Scientist: The target is a HIT family protein: MICPFCKQDFSRELIHEGDYWRVTLHENQYYLGRCMIILKRHLEDPIQLSRVEVEELINLTIKYVKVLREMFNPNLFNYAMLGNIVRHVHLHIIPRYSSERTYNGLKFIDENWGKHYYPYPEFKIPEESFRKLRDEIKIYWNRVE

The starting design is a 74-residue minibinder: QESDDEVARRLLRDLKEIAKDGGGSAAKPLIYLLAKQVLRYAPGNEELKELAEEILEDFPDSDFYVIFDYDRFQ

Computed backbone of the complex, before any changes:
Amino acid sequence: MICPFCKQDFSRELIHEGDYWRVTLHENQYYLGRCMIILKRHLEDPIQLSRVEVEELINLTIKYVKVLREMFNPNLFNYAMLGNIVRHVHLHIIPRYSSERTYNGLKFIDENWGKHYYPYPEFKIPEESFRKLRDEIKIYWNRVE
Amino acid sequence: QESDDEVARRLLRDLKEIAKDGGGSAAKPLIYLLAKQVLRYAPGNEELKELAEEILEDFPDSDFYVIFDYDRFQ
Repeated sequence: MICPFCKQDFSRELIHEGDYWRVTLHENQYYLGRCMIILKRHLEDPIQLSRVEVEELINLTIKYVKVLREMFNPNLFNYAMLGNIVRHVHLHIIPRYSSERTYNGLKFIDENWGKHYYPYPEFKIPEESFRKLRDEIKIYWNRVE
Repeated sequence: QESDDEVARRLLRDLKEIAKDGGGSAAKPLIYLLAKQVLRYAPGNEELKELAEEILEDFPDSDFYVIFDYDRFQ
């Protein structure tokens, strides 16, 4: 079986390369700032995560949440560890917004506020805005803590 | 060779130690998520169920889609 995450070049989405995980900007930005934290090694079952992998995941999550609080001040965060489609351990960090945000001339409205984050529409922002968002998140990432 | 039950037990013990050391606001949802994963993958093991439930009792109102910073955003 061929794992999409093992083959994927994450250079376009990459915010931070950790020891065990990659912090990557999600291609769908319906929830402004949504990311995936993707385990580097191929592992399908999160119960097999080592202590150092768990500790790094927690630290990366704390840092990313702090970055998003500074940039966009989301109202809540949803955390999802899925794997029904891509059988490779990864965490979604899904910021939630009770009111509109504007970024790079684009409006972001969480119409699911008060409900489960799923389903959500396809919402790919222009490539220039995606790169700017990724790069600004990287700037904040290097300043926090 | 280590069985899935032995691996899951080690994860739960590591989660308990991490929980004692504290962490930021995001540590609790992750500990909750990982403990729930053990229940999903080892539903027939009463020891693992009890260990996972002990961790989950420290987060009795946890909604892994809602973080405890809720008051900050209200």

Where do they meet?

Colleague: Binder helices 1 and 2 cover a largely hydrophobic target surface that includes I47, V54, I58, I62 and Y79, with charged R51 and E55 alongside. All structures and outcomes here are computed, not measured.

Scientist: Round one substitutes L34E in binder helix 2, where leucine touches target V54. What happens?

Colleague: It ranks lower. Glutamate forms a salt bridge with target R51 and touches I58, but the binder sits differently. The charge pair probably cannot replace leucine's hydrophobic packing.

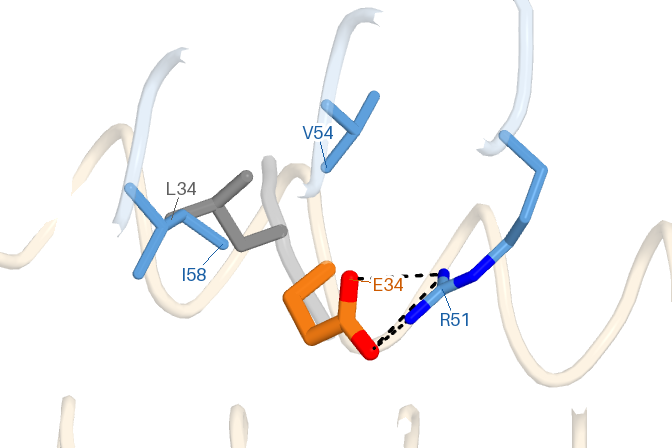
L34E near target R51, V54 and I58, with the old binder overlaid on the new pose (old side chain gray, new orange, target blue). Only one of the repeated predictions is pictured each time, with dashes for its possible hydrogen bonds; the text counts only contacts that most of the models share.

Scientist: What about A8E with F73T? Helix 1's A8 grazes target I47, and loop residue F73 has no steady partner.

Colleague: The predicted effect is strongly negative. No reliable binding arrangement emerges, and those sparse contacts don't explain why.

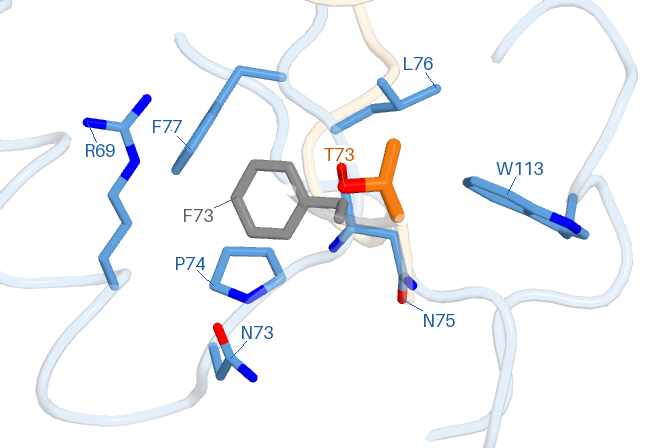
F73T overlaid on the earlier pose, near target L76, F77 and W113.

Scientist: And D14W with A26L? D14 in helix 1 touches target R51; A26 in helix 2 touches target T61 and I62.

Colleague: That ranks far lower, with the binder's placement uncertain. Either larger side chain might crowd the interface.

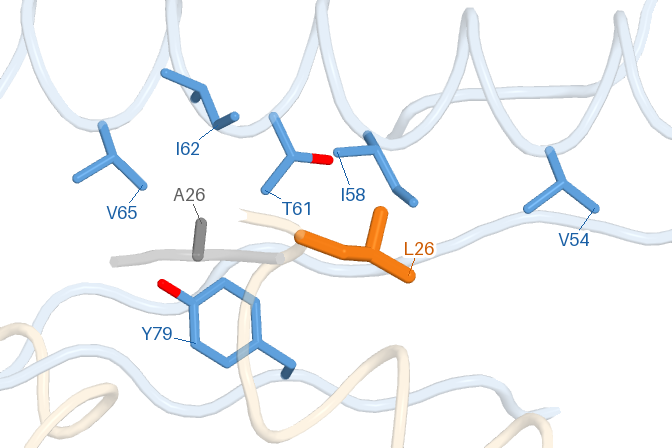
A26L overlaid on the earlier pose, near target I58, T61 and I62.

Scientist: How about L11Q with R40K? Helix 1's L11 rests against target I47, while helix 2's R40 has no consistent contact.

Colleague: The pair is predicted to be deleterious, leaving no dependable pose. Polar glutamine may suit I47 poorly, though its effect isn't isolated.

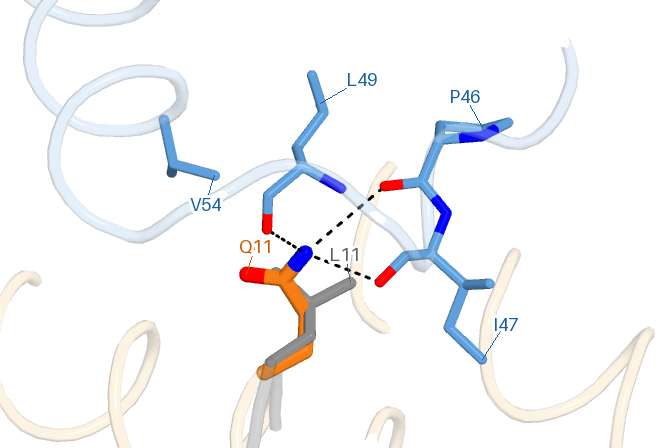
L11Q near target P46, I47, L49 and V54.

Scientist: What does F73M do at that unpartnered loop position?

Colleague: It is predicted to be roughly neutral. Methionine reaches target Y118 without evident benefit, so the starting design remains the baseline.

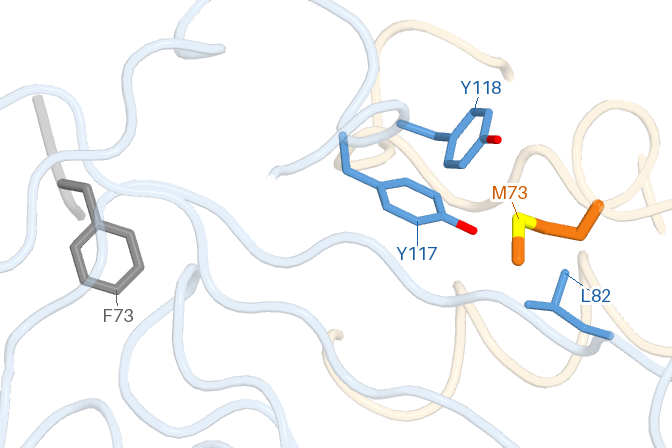
F73M near target L82, Y117 and Y118, with the old binder overlaid on the new pose.

Scientist: And D14E alone, beside target R51?

Colleague: The predicted effect is negative, and the pose becomes uncertain. Charge is unchanged, so the extra length may be the problem.

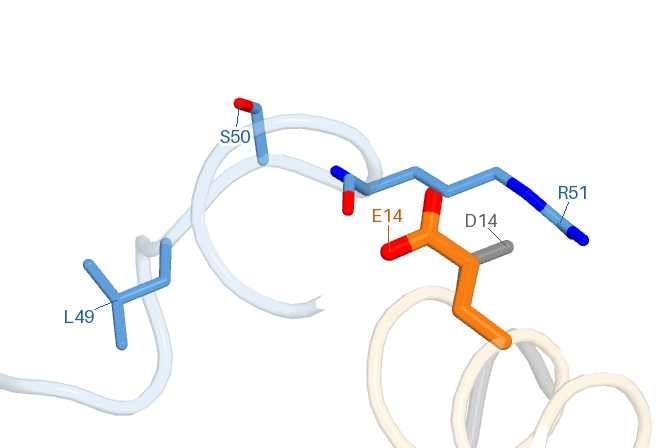
D14E near target L49, S50 and R51.

Scientist: What about G22Y with R72P? Neither original loop residue steadily touches the target.

Colleague: The modelled interface improves, and both substitutions enter the baseline. Tyrosine lies against target I58 and N59, hydrogen-bonding to N59, while proline meets target Y118. Added packing or stiffer loops could help, but neither substitution earns separate credit.

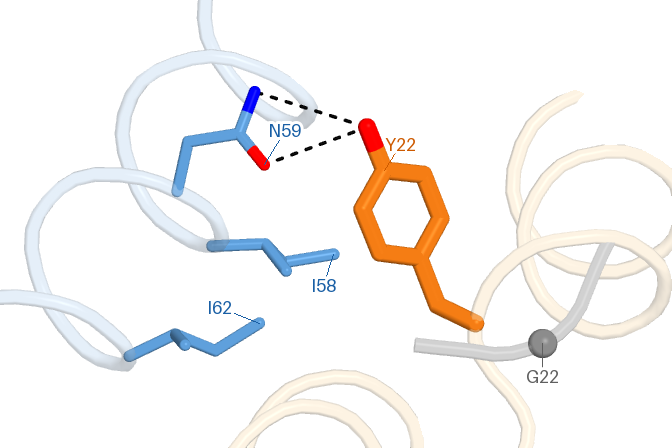
G22Y near target I58, N59 and I62.

Scientist: And L15S with Q37Y? Helix 1's L15 brushes target V54; helix 2's Q37 contacts target P46.

Colleague: This ranks far below the new baseline, with no trustworthy pose. Serine might destabilize the helix, or tyrosine might be too bulky.

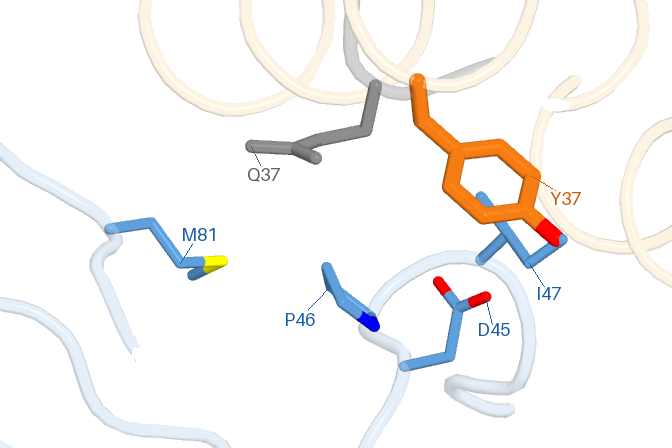
Q37Y overlaid on the earlier pose, near target D45, P46, I47 and M81.

Scientist: Suppose D14E, beside target R51, comes with Y70S, whose loop tyrosine skims target L82 and N84?

Colleague: The modelled interface deteriorates sharply. Glutamate still touches R51 and serine grazes N84, while binder A26 loses target T61. These small changes don't readily explain the large drop.

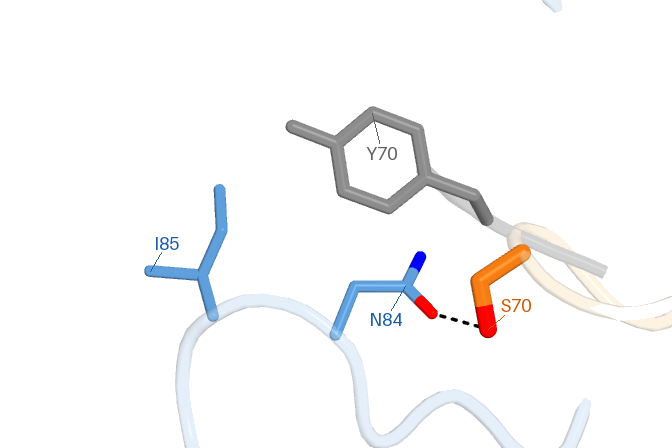
Y70S near target N84 and I85.

Scientist: What about V7Y in helix 1, where valine now contacts target Q48?

Colleague: It is predicted to be beneficial and joins the baseline. Tyrosine keeps the Q48 contact; binder L30 gains target Y79, and binder A26 loses target T61. The ring may cover more surface or subtly reseat the helices.

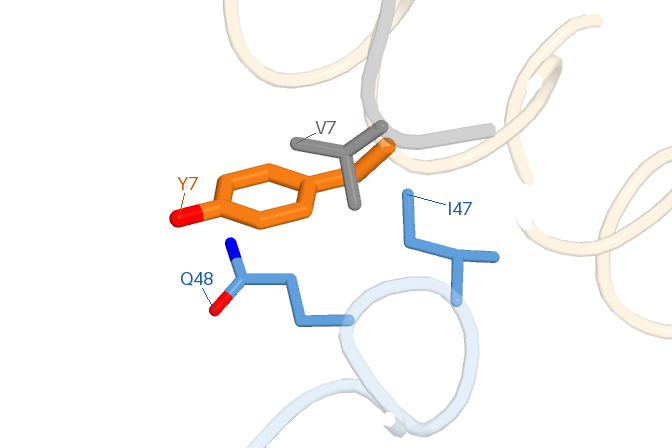
V7Y near target I47 and Q48.

Scientist: Next is L30I with Y70G. Helix 2's L30 nestles among target L57, I58, T61, Y79 and L91; binder Y70 skims target L82 and N84. How does that fare?

Colleague: It ranks about level, so the baseline stays. Isoleucine keeps every partner except Y79, which binder L33 picks up, and glycine grazes target H116. The patch apparently tolerates a similar hydrophobic side chain.

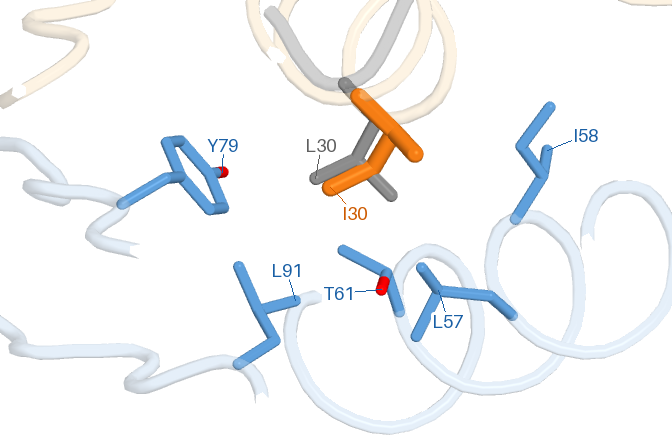
L30I among target L57, I58, T61, Y79 and L91.

Scientist: And A26T with I67T? A26 touches target I62. Loop residue I67 contacts target A80, H116 and Y117, and makes backbone hydrogen bonds with target Y79 and M81.

Colleague: The predicted effect is negative. Binder T26 touches target T61 and I62, but T67 only brushes target N78 and Y79. Binder Y65 and D4 also lose hydrogen bonds to target Y79 and Q48, respectively. Isoleucine's packing may hold the backbone pairing in place.

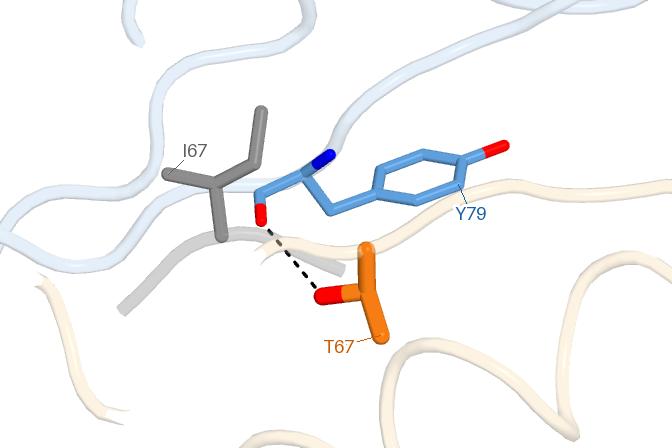
I67T near target Y79, with the old binder overlaid on the new pose.

Scientist: What about Y22F with L34T? Y22 touches target I58 and N59, and L34 touches target V54 and M81.

Colleague: The design ranks far lower and cannot be placed reliably. Losing tyrosine's hydroxyl could matter, as could putting a smaller, polar residue at 34.

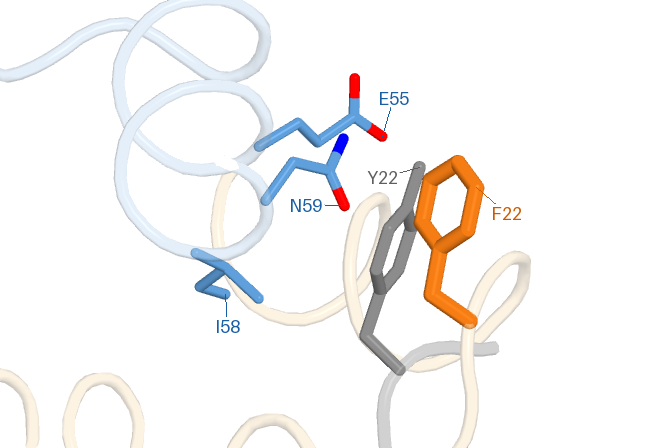
Y22F overlaid on the earlier pose, near target E55, I58 and N59.

Scientist: And D71I, where the loop aspartate touches target L82?

Colleague: The modelled interface deteriorates. Isoleucine adds target Y117 and Y118, but target Y79 loses its backbone bonds to binder Y65 and I67 and its contact with binder L30. The new packing seems to pull the segment out of alignment.

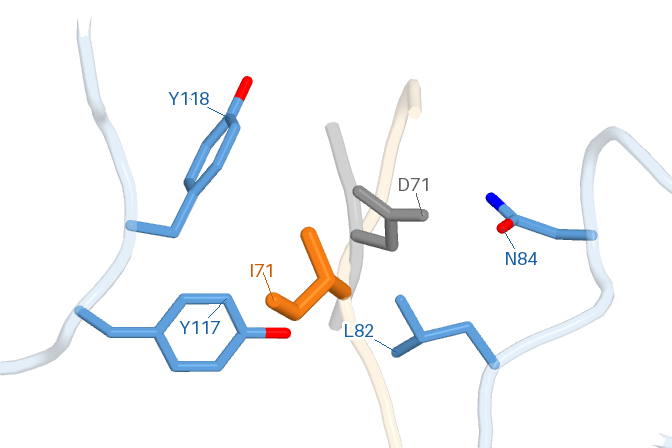
D71I near target L82, N84, Y117 and Y118.

Scientist: What if I67T comes with Y70G? I67 has its backbone pairing and contacts with target A80, H116 and Y117; Y70 only skims the target.

Colleague: That is predicted to be deleterious. Threonine makes only glancing contacts, glycine has no steady partner, and binder L30 loses target Y79. Since Y70G is tolerated alongside L30I, I67T is the likelier cause.

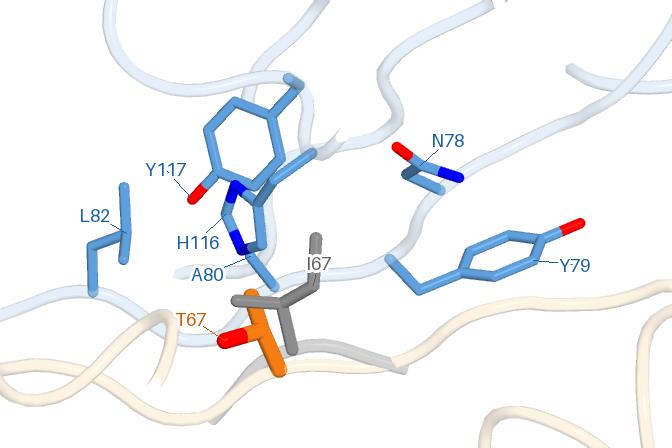
I67T near target Y79, A80, H116 and Y117.

Scientist: And Y41R with D71I? Helix 2's Y41 rests on target I47, and D71 on target L82.

Colleague: This round ranks lower. Arginine keeps I47 and forms a salt bridge with target D45, while isoleucine meets target H116. However, binder D4 loses its hydrogen bond to target Q48 and approaches the like-charged D45, and binder Y65 loses its backbone bond to target Y79. Those costs probably outweigh the salt bridge.

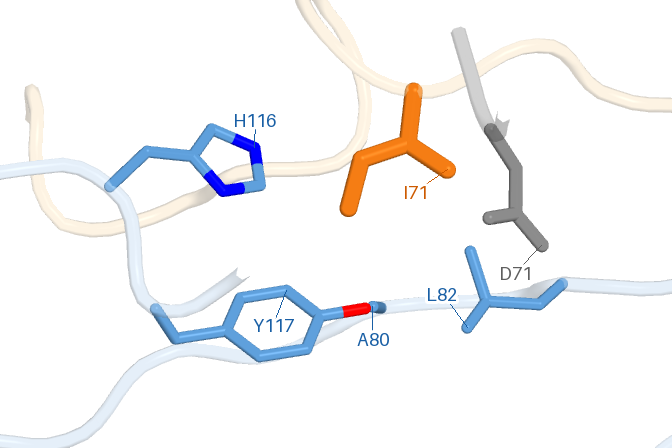
D71I near target A80, L82, H116 and Y117, with the old binder overlaid on the new pose.

Scientist: Which design is best overall?

Colleague: The one carrying V7Y, G22Y and R72P, which ranks far higher than the start and has a confidently predicted interface: QESDDEYARRLLRDLKEIAKDYGGSAAKPLIYLLAKQVLRYAPGNEELKELAEEILEDFPDSDFYVIFDYDPFQ

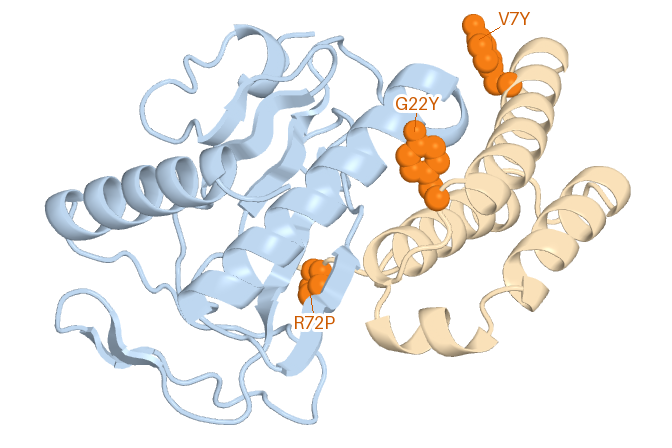
The final complex, with the target pale blue, the binder pale orange and the substituted side chains as orange spheres.

Scientist: So what does this target want from a binder?

Colleague: The predictions favor a hydrophobic helical face: binder L11 and Y41 on target I47, binder I18 and L34 on target V54, and leucine or isoleucine at 30 against target L57, I58 and L91. They also favor binder Y65 and I67 pairing backbones with the target around Y79, with isoleucine's packing intact. Around that core, they favor tyrosine at binder position 7, and tyrosine at 22 together with proline at 72.

They prefer aspartate to glutamate at binder position 14 and, less certainly, alanine to larger residues at 26. They disfavor polar replacements at 34 and probably 11 and 67, along with new contacts that come at the expense of core packing or backbone hydrogen bonds.